The target is a segment of the kinesin light chain from Rotaria sordida, the cargo-linking subunit of a microtubule motor. Its binding surface, built almost entirely from helices, sets a mixed chemical problem: small aliphatic patches lie among tyrosines, serines and asparagines, and acidic and basic residues sit close together. A binder must cover the nonpolar patches while matching polar groups and charges of both signs. The binder examined here is a minibinder with a long N-terminal loop followed by two helices. All structures and binding outcomes below come from a structure prediction model; no assay has tested them.

Target sequence: MGEYSKALSSYERSLEIRKIALPPNHPDLAGSYNNIGSVYDNMDEYSKALSSYERSLEIRKIALPPNHPDFAQSYNNIGIVYNNMGEYSKALSSYERSLKIRKIALPSNHPDLATSYNNIGVVYYNMGEYSKALSFLEKAHEIDRKTLPPNHPHIAQSKRNIDNVKKKM

Starting binder, the first template: LRPTTRDDDDGFDDAEDAFDELEEEFREYTRIYEQAKRNGRSREVVEELLRLIGELAAVLAELR

Backbone model:
């Protein structure tokens, strides 16, 4: 489908506008590369997605203080791409780096910790490590239940993920 | 059925999400253009910005 190709072309035009208007390594340039990475990931262009996300991360390393939450977003996005590629060890490593930053930067029941736990659980499921997958998915669900409105899609997602893992056990 | 991953807030679920985010970004480009003028950027740079912004506006208008 050409919708993602149109989105990609449009985001590349947006990146060019920002490159002209902003100084090098401005944080908004990292945002542009992150968005391009997401479009490439949706197009199954995983090498290009990784390249874009890594460019975003390099700008963030220059522009932001240590342990800024945006580093965790970058590592989570890289982890998603590695998971989609079937590179589960690399996905797990990326997700664990994301989780480490979030534990330092955020309160212990922050919803972004649930994101990290959910994604680690998914990687363990894909590796066939169902008991570990269940443990992490239950951590994500517990945070979701405590911190999100009852109708939030993440509560339904984490419950479905748990149910799907249990079907394999 | 398989467990699914969770994107952060800046991820896209589909192409419509990507365009919605771009429209939000686009709303600030007038400010970016004015800022380039105030920062003393060359006429060529300012004119190229206006051209790129106009082209992007046309693309976004067609998608509605």

A change is made to the binder: R2Q + D8W + F12L, all in the N-terminal loop. In the template, Arg2 packs against target Tyr125; Asp8 hydrogen-bonds to target Asn76 and forms a salt bridge with target Arg102, near target Asp112; Phe12 covers target Tyr11, Asn35, Ser38 and Val39. The predicted outcome for binding is a decline, and the template stands. The model places none of the three new side chains reliably. Loss of the negative charge facing Arg102 may contribute, but the substitutions cannot be separated.

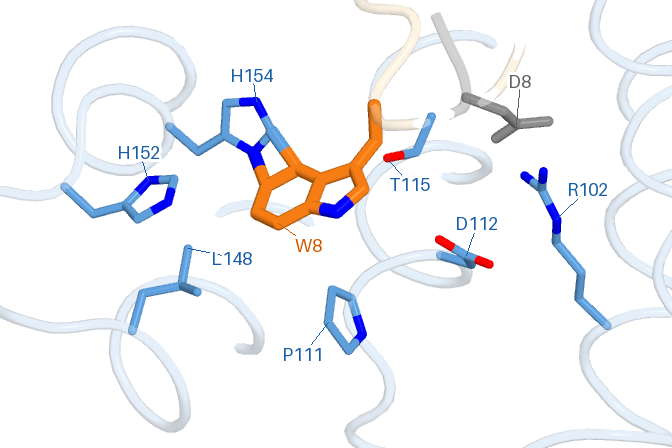
Close-up of D8W, with the old side chain in gray, the new one in orange and target residues including Arg102, Asp112 and His154 in blue. The close-ups each come from a single predicted structure, whose polar contacts are dashed; the text counts only contacts that most of the models share.

The next substitution set is L1Q + T4M + A15L. Leu1 lies only near target Tyr125, Asn164 and Lys167. Thr4 hydrogen-bonds through its backbone to target Asn118, Gln157 and Asn161, and through its side chain to Gln157. Ala15, at the start of helix 1, packs on target Glu3 and Tyr4. Standing against the template: predicted to outperform it, so this mutant becomes the new template. Gln1 gains a backbone hydrogen bond to Asn164, Met4 packs on Gln157, and Leu15 stays on Glu3 and Tyr4. The larger nonpolar side chains at 4 and 15 plausibly help, though the set does not show which change matters.

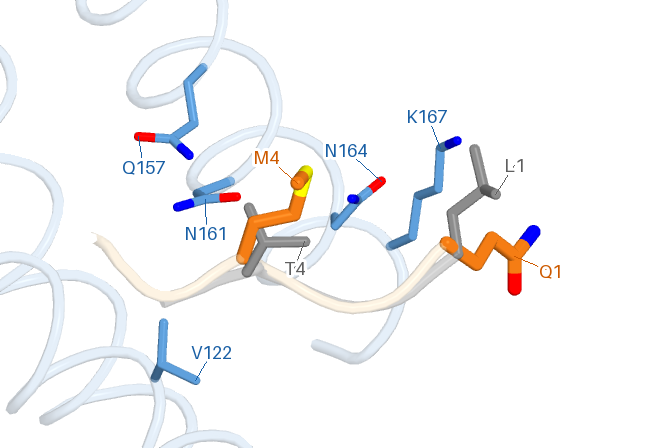
Close-up of L1Q and T4M beside target Gln157, Asn161 and Asn164.

The D8V + F12G + L52Q variant is built from this template. Asp8 packs on target Gln73 and keeps its salt bridge with Arg102; Phe12 packs on target Ser38 and Val39; Leu52, in helix 2, packs on target Glu16 and Ile17. Toward the target, the mutant is predicted to be much the weaker binder, and the template is retained. None of the new residues has a trustworthy position. Exchanging nonpolar Leu52 for a polar amide beside Ile17 is one likely cost among three changes.

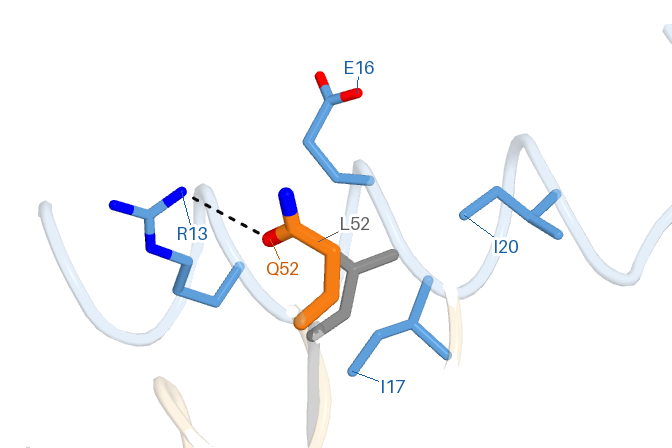
Close-up of L52Q beside target Glu16, Ile17 and Ile20.

E21L alters a helix 1 residue whose glutamate hydrogen-bonds to target Tyr11. Predicted outcome of E21L: it destabilizes the complex with the target, and the template is unchanged. Leu21 is merely close to Tyr11 and Asn35. Elsewhere, binder Glu25 gains a hydrogen bond to Asn35, yet this does not compensate. The likely reason is that leucine cannot replace the lost hydrogen bond.

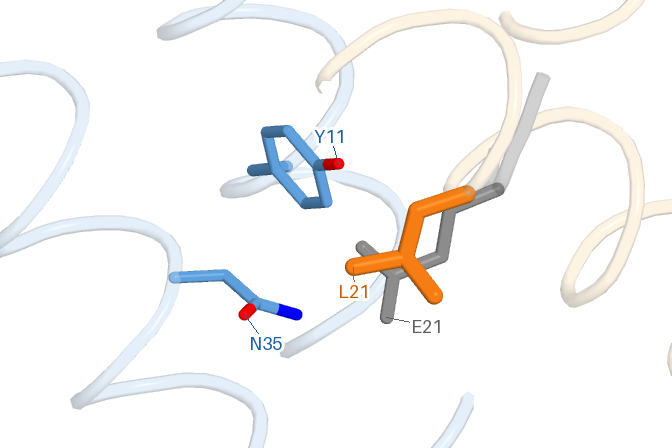
Close-up of E21L beside target Tyr11 and Asn35.

L56W enlarges a helix 2 leucine that packs on target Ser10. Computationally, the binder carrying L56W binds very unfavorably compared with the template, which remains in place. The model finds no dependable position for Trp56. Tryptophan is much bulkier than leucine, and this part of the interface probably has no room for it.

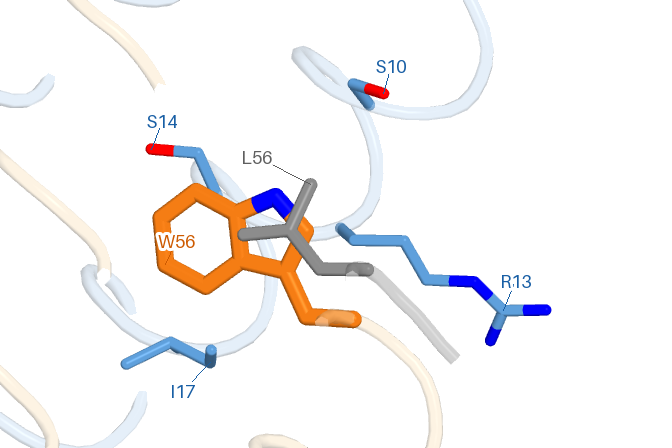
Close-up of L56W beside target Ser10, Arg13, Ser14 and Ile17.

A change is made to the binder: E25D, in helix 1. Glu25 hydrogen-bonds to target Ser14 and forms a salt bridge with target Arg18. The predicted outcome for binding is an improvement, and E25D enters the template. Asp25 keeps the salt bridge but loses the Ser14 hydrogen bond, while binder Asp8 regains one to Asn76. The retained negative charge suits Arg18, but the contacts do not explain why the shorter acid is better.

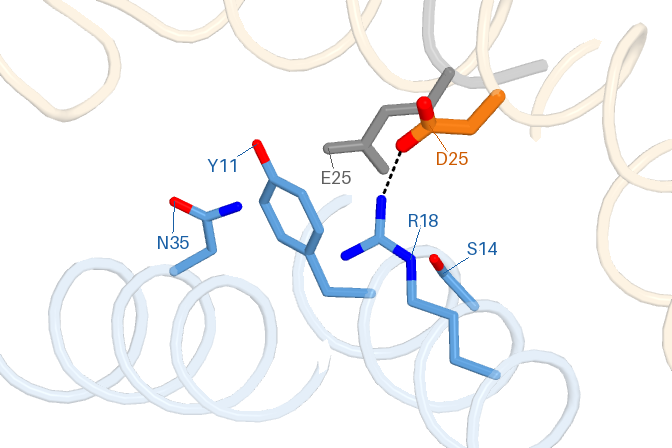
Close-up of E25D beside target Ser14, Arg18 and Asn35.

The substitution set T5A + L15F + A18V follows. Thr5 packs on target Val122, Leu15 on Glu3 and Tyr4, and Ala18 on Tyr11. Standing against the template: predicted to underperform it by a wide margin, so nothing is carried forward. All three new side chains lack a reliable placement. The larger aromatic ring at position 15 may fit poorly, but no single substitution can be blamed.

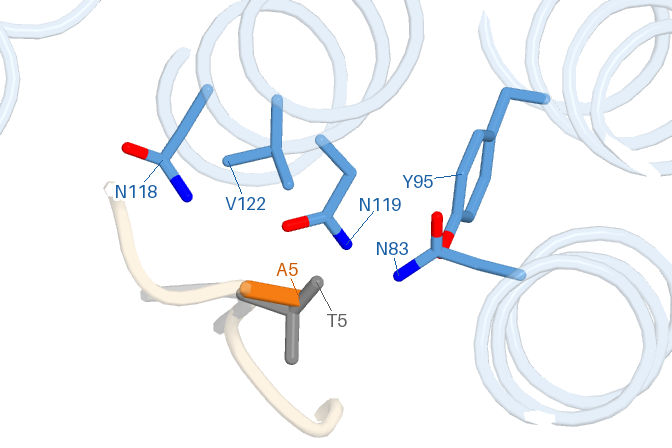
Close-up of T5A beside target Asn118, Asn119 and Val122.

The V59L variant is built from the template. Val59, in helix 2, packs on target Lys6. Toward the target, the mutant is predicted to be the stronger binder, and it becomes the template. Leu59 now packs on target Ser9 and Ser10 instead of Lys6. The extra nonpolar bulk probably lets this side chain cover more of the surface.

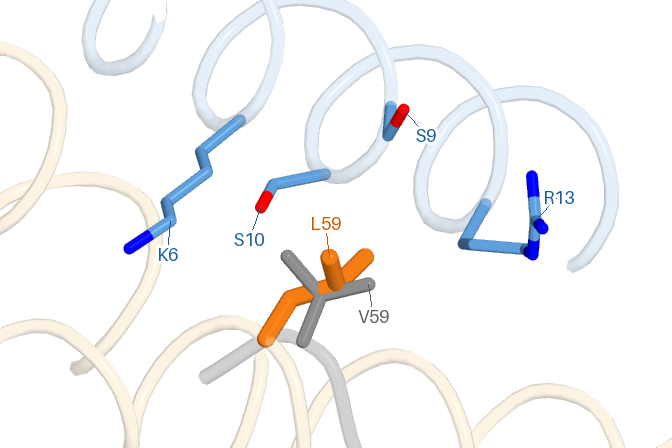
Close-up of V59L beside target Lys6, Ser9 and Ser10.

L63M changes a residue near the end of helix 2, where Leu63 packs on target Lys6. Predicted outcome of L63M: it leaves the complex with the target about unchanged, and the template keeps leucine. Met63 also packs on Lys6, while binder Asp10 loses a hydrogen bond to Gln73. The two side chains are both nonpolar and similar in size, which fits the result.

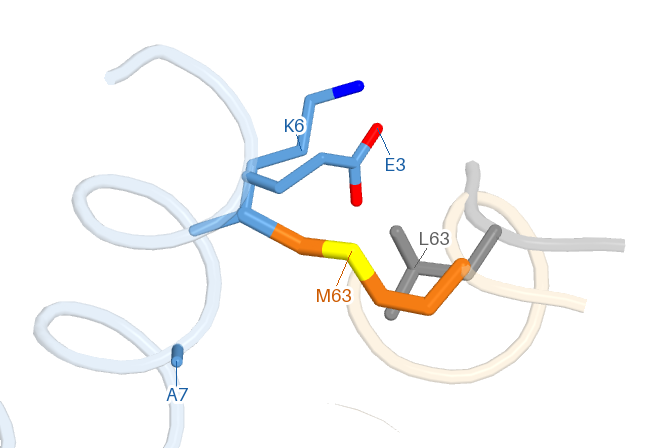
Close-up of L63M beside target Glu3, Lys6 and Ala7.

D8R reverses the charge of a loop residue. Asp8 packs on target Gln73 and Asn76, hydrogen-bonds to Asn76 and pairs with Arg102. Computationally, the binder carrying D8R binds about comparably to the template, which is kept. Arg8 gives up the Arg102 salt bridge but forms one with target Asp41 and packs on target Asn77. With both charges available nearby, either sign can apparently find a partner.

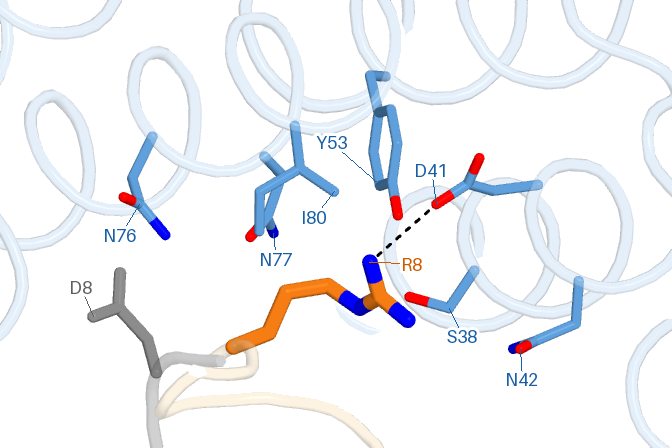
Close-up of D8R beside target Asp41, Asn76 and Asn77.

A change is made to the binder: Q1N + L22H + E48D. Gln1 makes a backbone hydrogen bond to Asn164; Leu22, in helix 1, packs on Ser10 and Tyr11; Glu48, in helix 2, packs on target Ile20 near like-charged Glu16. The predicted outcome for binding is a large decline, and the template stays. His22 still packs on Ser10 and Tyr11 and adds a hydrogen bond to Ser10, whereas Asn1 and Asp48 are left with only loose proximity. Replacing nonpolar Leu22 with a polar ring may be costly, but these contacts do not account for the size of the loss.

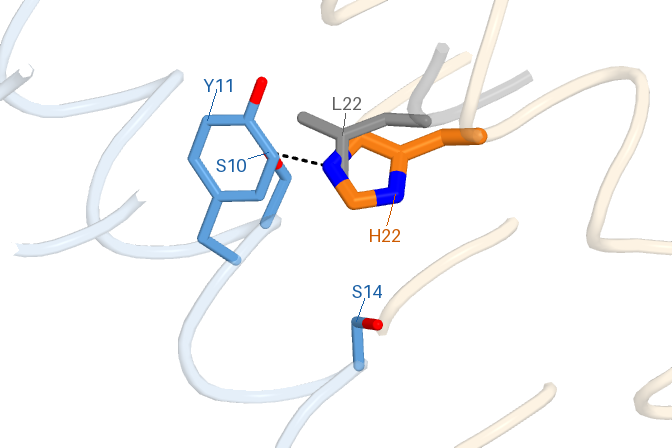
Close-up of L22H beside target Ser10, Tyr11 and Ser14.

The next substitution is D7E, in the loop, where Asp7 has only slight proximity to target Ile80. Standing against the template: predicted to match it closely, so Asp7 is retained. Glu7 comes near target Asp41, a like charge, without gaining a favorable contact. The position seems too loosely engaged for one extra methylene to matter.

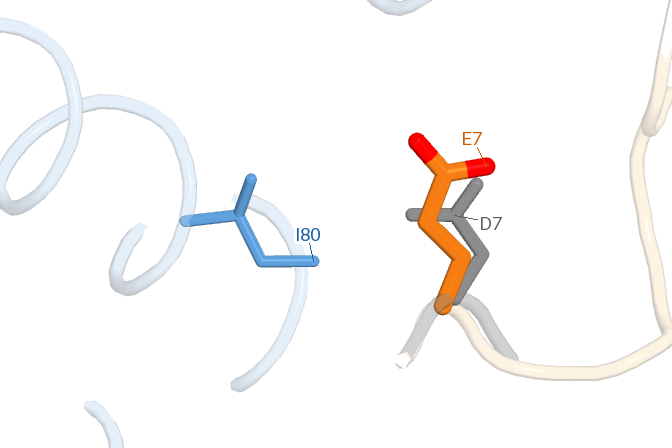
Close-up of D7E beside target Ile80.

The R6Q variant is built from the template. Arg6 is richly connected: it packs on target Thr115, Asn118 and His154, forms a salt bridge with Asp144, and hydrogen-bonds to Gln157 and the backbone of His154, while its own backbone bonds to Asn119. Toward the target, the mutant is predicted to be neither clearly stronger nor weaker, and Arg6 remains in the template. Gln6 instead packs on Ile80 and hydrogen-bonds to Asn83, Asn84 and Tyr95. Neighboring contacts change too: Met4 reaches Val122 and Tyr125, while Pro3 leaves Tyr125 and Asn161. New polar contacts probably offset the lost salt bridge.

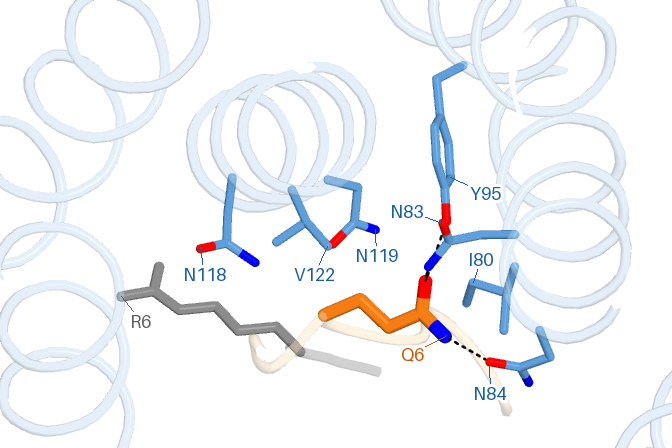
Close-up of R6Q, with the old binder laid onto the new pose, beside target Asn83, Asn84, Tyr95 and Asn119.

E62Q neutralizes a helix 2 residue that forms a salt bridge with target Lys6. Predicted outcome of E62Q: it leaves the complex with the target about unchanged, and Glu62 is kept. Gln62 still packs on Lys6. The charge pair here appears to contribute little.

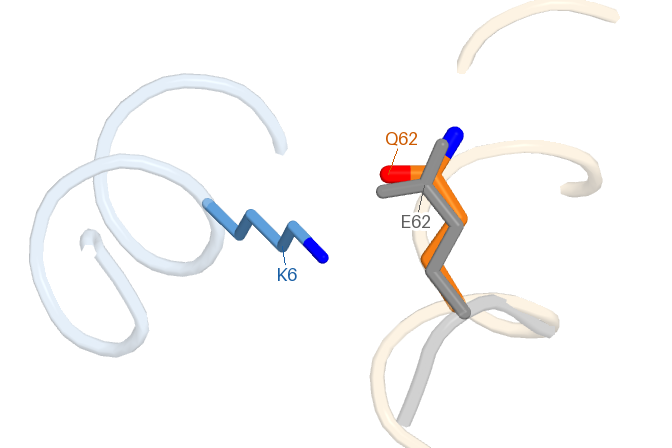
Close-up of E62Q beside target Lys6.

D8E lengthens the acid that contacts Gln73, Asn76 and Arg102. Computationally, the binder carrying D8E binds about comparably to the template, which keeps aspartate. Glu8 preserves every one of those contacts, although binder Asp10 loses its hydrogen bond to Gln73. Conserved charge is the simplest explanation for the small effect.

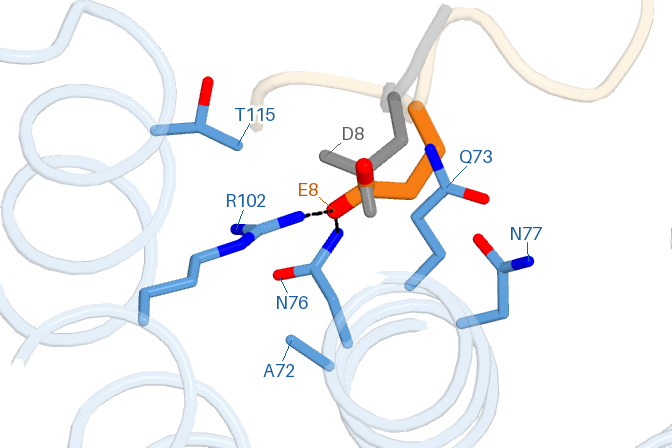
Close-up of D8E beside target Gln73, Asn76 and Arg102.

A change is made to the binder: E21Q. Glu21 now hydrogen-bonds to both Tyr11 and Asn35 of the target. The predicted outcome for binding is a decline, and Glu21 stays in the template. Gln21 remains near both residues but hydrogen-bonds to neither; binder Ala18 gains a backbone hydrogen bond to Tyr11. Glutamine is nearly the same size, so the acid's charge probably matters, consistent with the result for E21L.

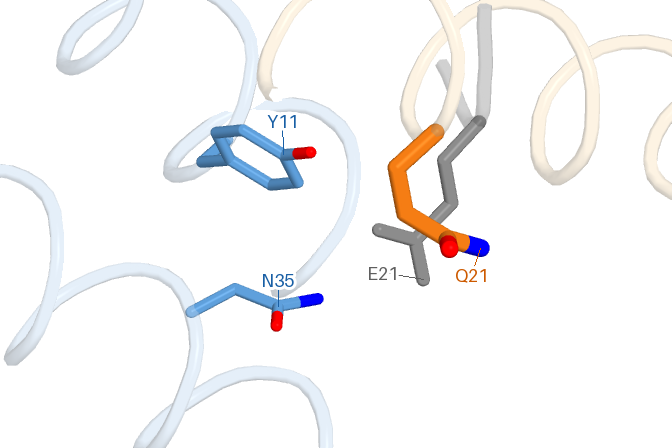
Close-up of E21Q beside target Tyr11 and Asn35.

The next substitution set is D7E + A18Q + Y29D. Asp7 is only close to Ile80; Ala18 packs on Tyr11; Tyr29, in helix 1, hydrogen-bonds to Ser14 and Arg18 and packs on both and on Ile17. Standing against the template: predicted to outperform it, so all three substitutions are carried forward. Gln18 hydrogen-bonds to Tyr11 and Ser38 and packs on Val39. Asp29 keeps its Ser14 hydrogen bond and forms a salt bridge with Arg18, while Glu7 sits near Asp41. An acid facing Arg18 is a plausible gain, but A18Q and Y29D are not isolated; D7E alone has little effect in the earlier template.

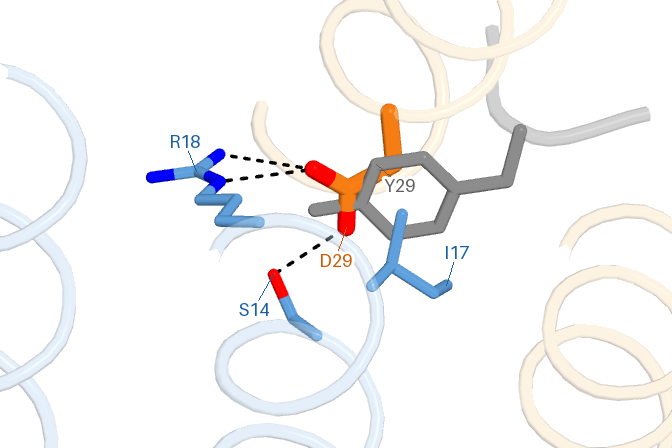
Close-up of Y29D beside target Ser14, Ile17 and Arg18.

The L63M variant is built again, now from the new template, in which Leu63 packs on Glu3 and Lys6. Toward the target, it is predicted to be neither stronger nor weaker to any clear degree, and leucine is retained. Met63 packs on Lys6 and Ala7. As before, one flexible nonpolar side chain seems able to stand in for the other.

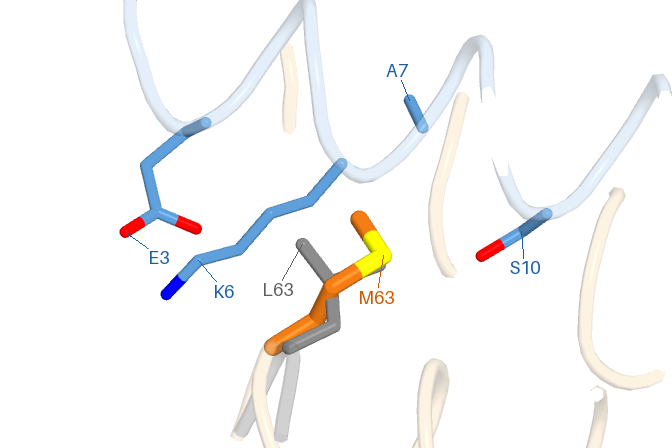
Close-up of L63M in the newer template beside target Glu3, Lys6 and Ala7.

E48R reverses the charge of a helix 2 residue that is only near target Ile20. Predicted outcome of E48R: it leaves the complex with the target about unchanged, and Glu48 remains. Arg48 packs on Ile20, but this added contact brings no clear benefit. The position appears peripheral.

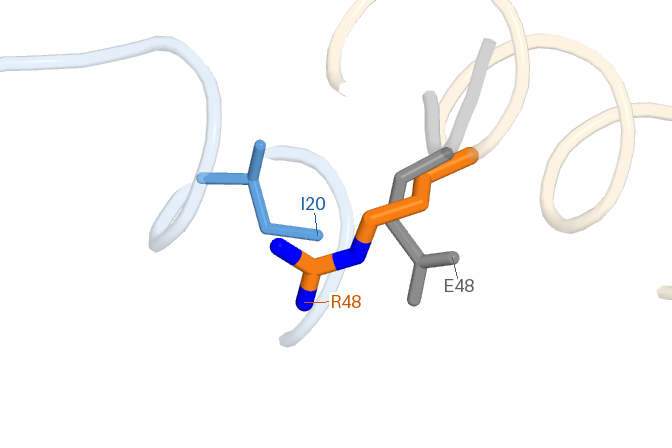
Close-up of E48R beside target Ile20.

The best design overall is therefore the mutant that introduces D7E + A18Q + Y29D, on top of L1Q, T4M, A15L, E25D and V59L. It is predicted to bind far better than the starting binder, with a confidently modelled interface.

Best binder sequence: QRPMTREDDDGFDDLEDQFDELEEDFREDTRIYEQAKRNGRSREVVEELLRLIGELAALLAELR

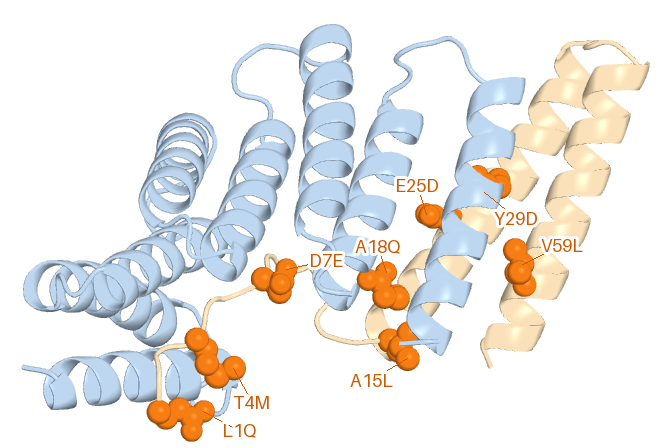
The whole complex, with the target in pale blue, the binder in pale orange and the side chains that differ from the starting binder as orange spheres.

For this target, the predictions favor a helical face that combines fitted aliphatic side chains with well-placed acids. Leucines at binder positions 22, 52, 56 and 59 cover the surface around target Ser9, Ser10, Tyr11 and Ile17. Position 59 gains from leucine over valine, and 56 does not tolerate tryptophan; the case against polar residues at 22 and 52 comes only from combined substitutions. Position 15 carries leucine in the best design, but neither its benefit nor the harm of phenylalanine there is isolated.

Position 21 calls for glutamate, since both leucine and glutamine weaken predicted binding. Aspartate is favored at 25, and probably suits 29, where both acids face target Arg18. Glutamine at 18 may help by engaging Tyr11 and Ser38, though it is tested favorably only alongside Y29D and D7E.

In the loop, Met4 belongs to a favorable set, while position 6 accepts arginine or glutamine. Position 8 accepts either charge; its uncharged replacements appear only in weakened combinations that also alter Phe12, so keeping a charge at 8 and the aromatic ring at 12 is prudent rather than proven. Positions 7, 48, 62 and 63 tolerate the single substitutions tried and offer little leverage. The main things to avoid are oversized aromatics in the leucine-lined contact and loss of the acid at 21.